# Shaping a minibinder for a Deinococcus phospholipase D-like protein

The target is a phospholipase D-like domain-containing protein from Deinococcus.

Target sequence: MTRALTLLLSLTGAASAAPVGYAKVLDLISTAQTRVLLYAPQVTDAALADALRLKAIEGVPTYLVTVPYFSYQPGSTVNGLALAGARVFEANINSVEAVLIVDDKVFTGRTFGKTNASLQYLGNSPAVTNKQVKWFEAAARTARPLSAWNAAQRLWSLQK

Starting binder sequence: EKISKDYLVDEFNELSDAAKKLKEEDEKKGNKRNSNFIKNIFKLLEDIKEVLKDDDMSDERKKFLFFVLEMQLEDIEERINR

The two are predicted to dock like this:
């Protein structure tokens, strides 16, 4: 686990986190206007992938940091997202805790990207948002961009 | 159906032309809606062009190039028609 993700958890503050249901999270992504930033170890959830794809098509900056091991699995959506114009980066991050930033709103939670899990809403204050965006940017800087060529090769190799 | 190098070159040129058209349409509207997709397509075309230099491409490589070109042509045509 990176120390940046540990700082994320330490910044949540006691008793301020609130659960937000999966359907509401998808609605927030669909209405995002400035950016969508997602760290998730894997994205196999089709509805989430659709929301991210559509947001990238709309021209809203859409970034995904993910773990490359899972991108070679048949159910992974990250290769298609890269080909659709989402900005996908791959890094060996040991955190199981997803981080989602929609405009200025910050969410965390386990298994998001794979399951329909609820997220914990951490807030939208500049202190919370800037810290998590800084963590995300650092993760993306150390990550490898997923090229259209590599994404296409993986999709080809995953076909029977 | 045979997949020839000449056919792949024709599809390469078709995708290149479609990407330029989509870019021009976005610029006329003053938006960057497809900008990262278009950037990725041009980088992909560079990679495909290098492979197309090989006069002795295997059937598997030809099938891969056909898969990529057809997939991206379908996507770009949807974007142009939206």
């Amino acid at each position: 686990m990176t120390r940046a993700l540990t700082l994320l958890l330490s910044l949540t503050g006691a008793a301020s986190a609130a659960p937000v249901g999966y359907a509401k999270v998808l609605d927030l992504i669909s209405t995002a206007q400035t950016r969508v930033l997602l760290y998730a170890p894997q994205v196999t959830d089709a509805a989430l992938a659709d929301a991210l794809r559509l947001k990238a098509i709309e021209g809203v900056p859409t970034y995904l940091v993910t773990v490359p091991y899972f991108s070679y699995q048949p159910g992974s959506t990250v290769n298609g997202l890269a080909l659709a114009g989402a900005r996908v980066f791959e890094a060996n991050i040991n955190s199981v805790e997803a981080v989602l930033i929609v405009d200025d709103k910050v969410f965390t939670g386990r298994t998001f990207g794979k399951t329909n899990a609820s997220l914990q809403y951490l807030g939208n204050s500049p202190a919370v948002t800037n810290k998590q965006v800084k963590w995300f940017e650092a993760a993306a800087r150390t990550a490898r961009p997923l090229s259209a060529w590599n994404a296409a090769q993986r999709l080809w190799s995953l076909q029977k | 159906e045979k997949i020839s190098k000449d056919y792949l070159v024709d599809e390469f040129n078709e995708l290149s032309d479609a990407a330029k058209k989509l870019k021009e349409e976005d610029e006329k509207k003053g938006n960057k809606r497809n900008s990262n997709f278009i950037k990725n397509i041009f980088k992909l075309l560079e990679d495909i062009k290098e492979v197309l230099k090989d006069d002795d491409m295997s059937d598997e490589r030809k099938k891969f190039l056909f898969f990529v070109l057809e997939m991206q042509l379908e996507d770009i045509e949807e974007r142009i028609n939206r």

All structures and binding outcomes here are computed predictions, not measurements.

## Around the target's Trp149

Round 1. Is the L44I, D47G, L65K variant predicted to retain less affinity than the starting design?

Result: Yes, far less. The binder's Leu44, Asp47 and Leu65 all rest against target Trp149, and the variant has no reliable modeled pose. Glycine may weaken the helix and lysine may suit the greasy surface poorly, but their effects cannot be separated.

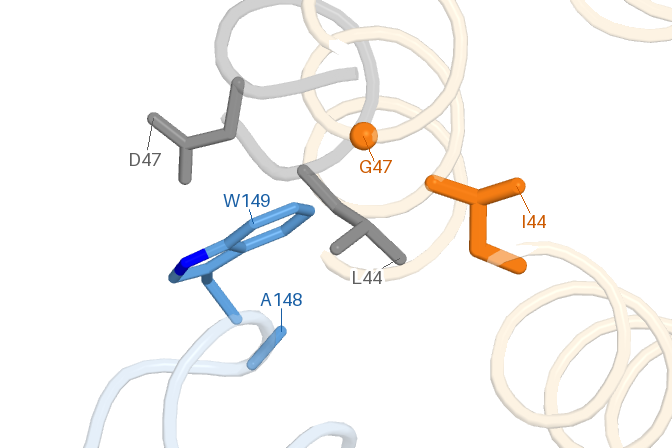
L44I and D47G overlaid on the earlier pose near target Ala148 and Trp149, with old side chains gray, new ones orange and target residues blue. Dashes in these pictures mark polar contacts in a single prediction; the text follows the consensus of the predictions, so the two can differ.

Round 2. Are R33S, V51I and F64N likely to reinforce the interaction?

Result: No, they likely undermine it severely. Binder Arg33 hydrogen-bonds to the backbone of target Ile57, while binder Val51 and Phe64 touch target Trp149. The variant cannot be placed with confidence. Phe64 also reaches target Ala152, Gln153 and Trp156, a span that small, polar asparagine probably cannot cover.

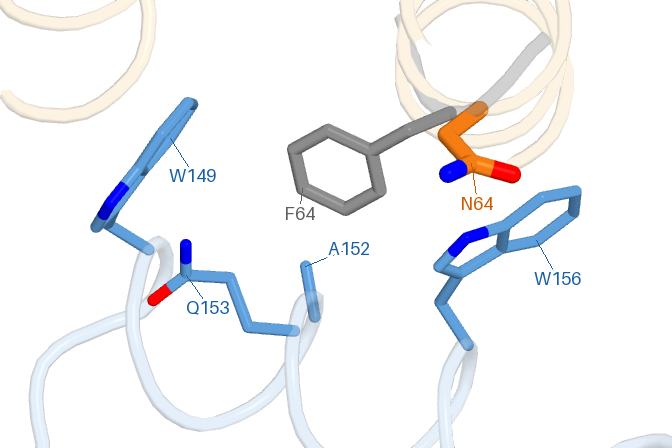
F64N on the earlier pose, with target Trp149, Ala152, Gln153 and Trp156.

## The target's Leu83 and Ala84

Round 3. Does D75Y leave predicted affinity unchanged?

Result: No, it increases, and D75Y is carried forward. Binder Asp75 only grazes target Leu83 and Ala84, whereas Tyr75 lies against both. An aromatic ring plausibly suits this nonpolar patch better than a carboxylate. Binder Gln72 also gains a hydrogen bond to the backbone of target Leu83.

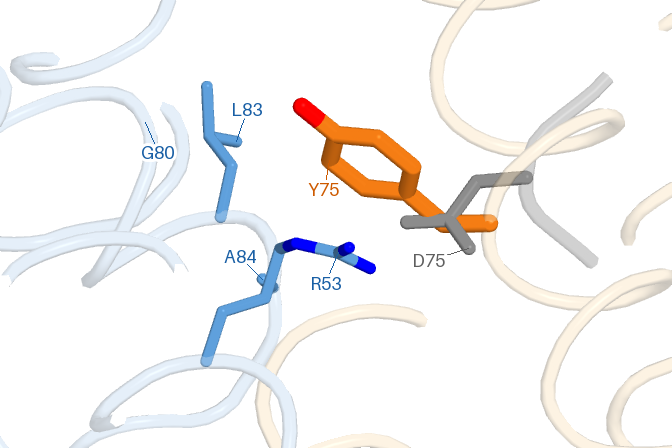
D75Y with target Arg53, Gly80, Leu83 and Ala84.

## The target's Trp156 helix and Gly59 loop

Round 4. Which label fits the predicted effect of K63M: beneficial, detrimental or neutral?

Result: Strongly detrimental. Methionine touches target Trp156 as lysine does, but binder Glu60 loses its hydrogen bond and packing with that ring. Lys63 may hold Glu60, one helical turn away, in position through charge attraction.

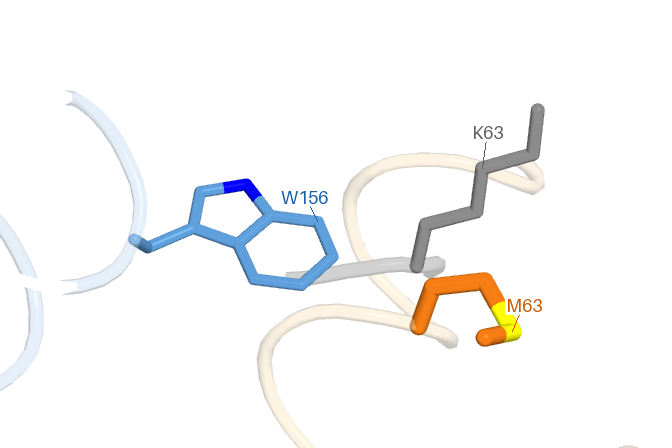
K63M beside target Trp156.

Round 5. Is modeled complex formation favored or disfavored by F67M?

Result: Disfavored. Binder Phe67 meets target Leu155, Trp156 and Gln159, while methionine keeps only Trp156. Binder Glu60 gains a salt bridge to target Lys160 but loses its hydrogen bond to Trp156. A broad ring seems to cover this surface better than a flexible chain.

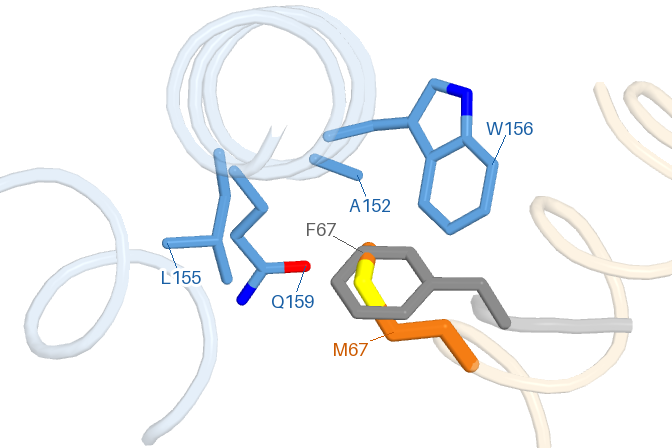
F67M with target Ala152, Leu155, Trp156 and Gln159.

Round 6. Is the R33I, F67Y, R82M variant expected to at least match the best design so far?

Result: No, it falls far short. Beforehand, binder Arg33 hydrogen-bonds to the backbone of target Glu58, and binder Arg82 pairs with that glutamate's charge. The variant has no dependable pose. It removes both arginines and adds a hydroxyl to the ring beside target Leu155, and any of these changes could contribute.

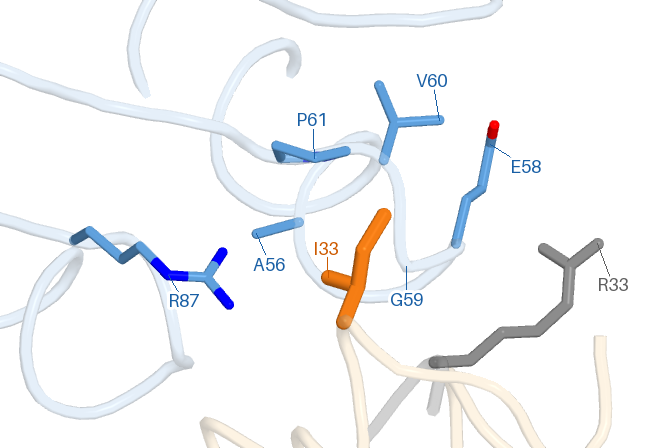
R33I on the earlier pose, near target Glu58, Gly59, Pro61 and Arg87.

Round 7. Does the F64L, F67I variant retain less predicted affinity than the best design so far?

Result: Yes, much less. Both binder phenylalanines lean on target Trp156, and without them no convincing complex emerges. The replacements remain hydrophobic, suggesting that ring size and shape matter at one or both positions.

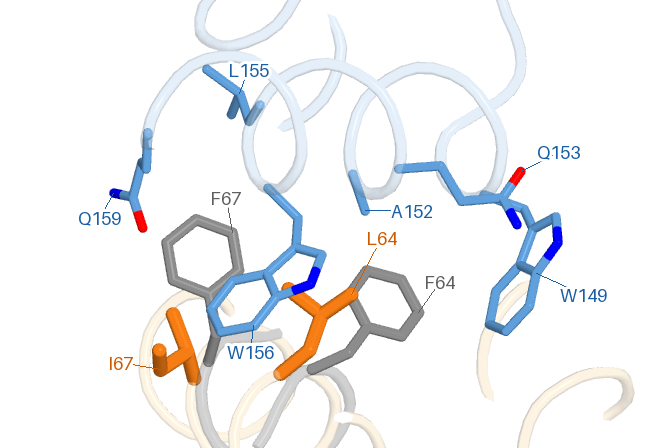
F64L and F67I on the earlier pose, with target Trp149, Ala152, Leu155 and Trp156.

Round 8. Is the interaction likely to be reinforced by R33L and L44I?

Result: Yes, likely reinforced, and both substitutions stay. Binder Leu33 gives up arginine's hydrogen bond but still touches target Gly59. Binder Ile44 keeps target Ala148 and loses Trp149, which binder Ile48 now reaches. Binder Phe37 shifts from target Ala84 and Gly85 to Ile57. The gain may come from this repacking, though neither substitution is isolated. L44I also appears in round 1, so it is not harmful in every setting.

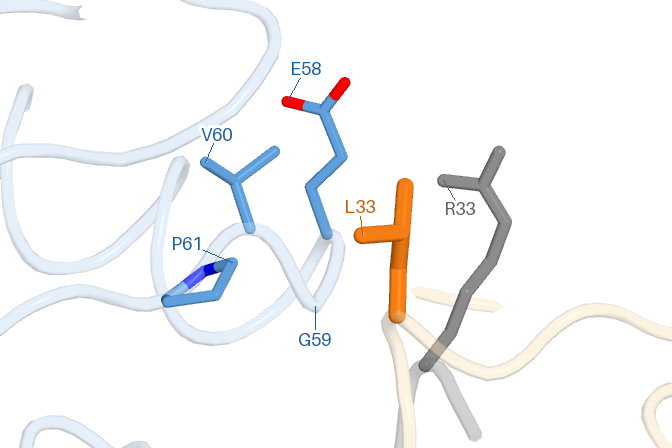
R33L with target Glu58, Gly59, Val60 and Pro61.

## Along the binder's second and third helices

Round 9. Do F67M and Y75N leave computed affinity intact?

Result: No, it drops sharply. Binder Tyr75 now covers target Arg53, Ile57, Leu83 and Ala84, and the variant's placement is uncertain. F67M alone does less damage in an earlier design, so losing the tyrosine probably adds to the harm.

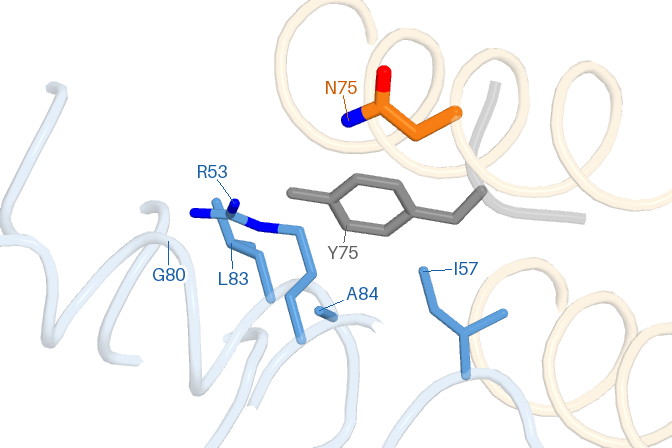
Y75N with target Arg53, Ile57, Leu83 and Ala84.

Round 10. Are L65K and F67K together predicted to be beneficial, detrimental or neutral?

Result: Highly detrimental. Binder Leu65 hardly reaches target Trp149, whereas binder Phe67 sits against target Leu155, Trp156 and Gln159. Putting a charge in place of that ring is a plausible cause, but there is no trustworthy pose to confirm it.

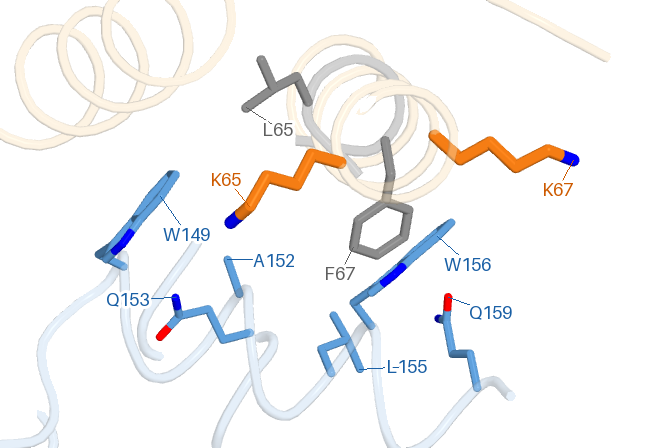
F67K and L65K on the earlier pose, with target Trp149, Leu155, Trp156 and Gln159.

Round 11. Do D47H, V51L and R82Q favor or disfavor complex formation in the model?

Result: They favor it, and all three are carried forward. Binder His47 and Leu51 touch target Trp149, as their predecessors do. Binder Ile44 regains that ring, and binder Asn40 meets target Ala148. Binder Gln82 loses the salt bridge to target Glu58 and merely brushes Leu54. A snugger, less acidic setting for the tryptophan may outweigh that loss, though no single substitution can be credited.

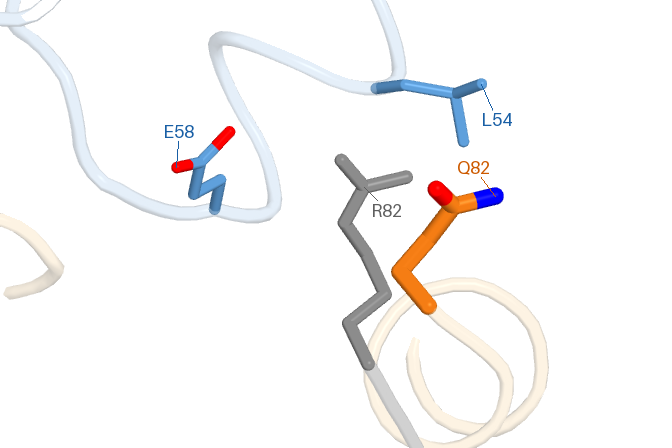
R82Q with target Leu54 and Glu58.

Round 12. With the best design so far as the bar, is the F64Q, Y75N, R79H variant expected to clear it?

Result: No, it misses by a wide margin. Polar amides replace the binder's rings at positions 64 and 75, and histidine replaces Arg79, which hydrogen-bonds to the backbone of target Ile57. The model settles on no clear arrangement, plausibly because two hydrophobic patches lose their partners at once.

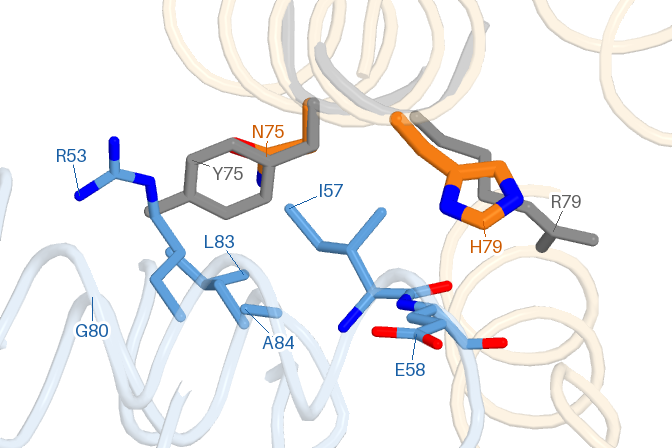
Y75N and R79H on the earlier pose, with target Arg53, Ile57, Glu58 and Leu83.

Round 13. Is the F37T, I44M, E78F variant predicted to hold less affinity than the best design so far?

Result: Yes, far less. Binder Phe37 contacts target Ile57 and Ala84, binder Ile44 contacts target Ala148 and Trp149, and binder Glu78 forms a salt bridge with target Arg53. The variant lacks a reliable pose. Losing the ring at 37 or the charge pair could be responsible, as could a poorer fit at 44.

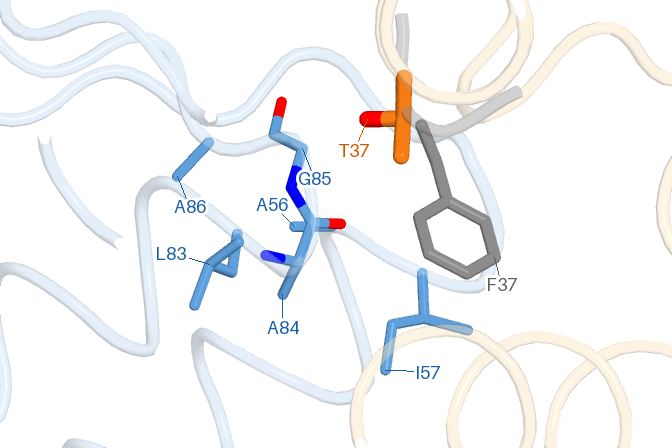
F37T on the earlier pose, with target Ala56, Ile57, Ala84 and Gly85.

Round 14. Are F37I, I48K and F64W likely to strengthen the interaction?

Result: No, they likely weaken it greatly. The binder loses the Phe37 ring, gains a charge where Ile48 meets target Trp149, and carries a bulkier ring at position 64. Poorer packing or crowding is possible, but the pose is too uncertain to tell.

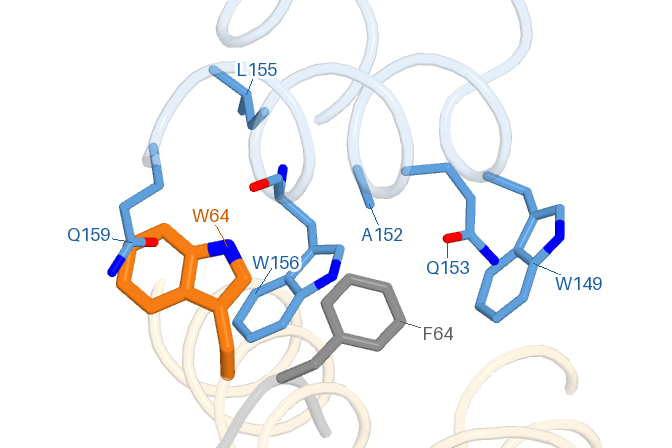
F64W with target Trp149, Ala152, Gln153 and Trp156.

## Beside the target's Gly85 and Arg87

Round 15. Does N36H leave predicted affinity intact?

Result: No, it drops. Binder Asn36 hydrogen-bonds to the backbone of target Gly85 and rests on Arg87. Histidine touches both but loses the hydrogen bond, suggesting that the amide's geometry matters here.

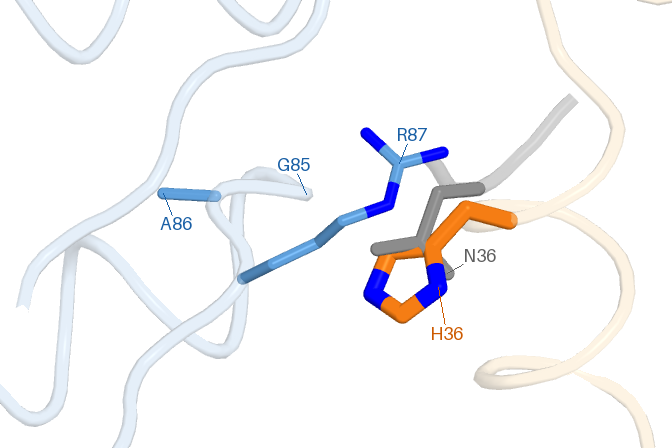
N36H with target Gly85, Ala86 and Arg87.

## The whole interface

The best design overall comes from round 11. It carries R33L, L44I, D47H, V51L, D75Y and R82Q, has a confidently modeled interface, and is predicted to bind far better than the start.

Final binder sequence: EKISKDYLVDEFNELSDAAKKLKEEDEKKGNKLNSNFIKNIFKILEHIKELLKDDDMSDERKKFLFFVLEMQLEYIEERINQ

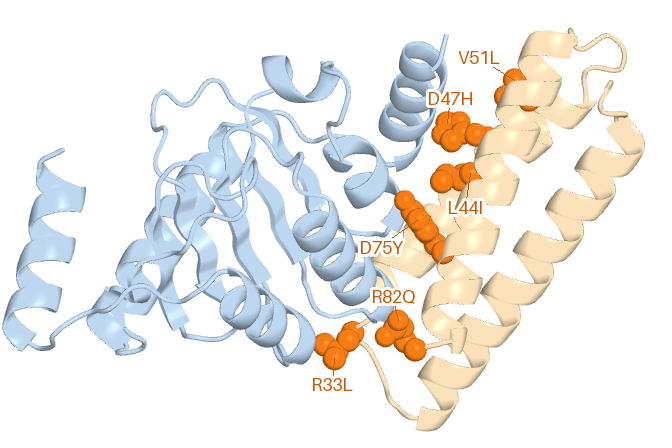
The final complex, with the target pale blue, the binder pale orange and side chains that differ from the start as orange spheres.

The predictions favor aromatic rings on the binder's third helix: Phe64 between target Trp149 and Trp156, Phe67 against target Leu155 and Trp156, and Tyr75 over target Leu83 and Ala84. Single substitutions support positions 67 and 75, while the evidence for 64 comes from combined changes. Combined changes also favor binder Phe37 near target Ile57, and binder Ile44, His47, Ile48 and Leu51 around target Trp149.

Among the binder's polar residues, the predictions favor Asn36, apparently for its hydrogen bond to the target backbone, and Lys63, perhaps as a support for Glu60. The arginines at 33 and 82 can be replaced in some combinations. The models disfavor designs that trade the interface rings for smaller or polar side chains, or that put lysine in place of hydrophobic residues facing the target's tryptophans.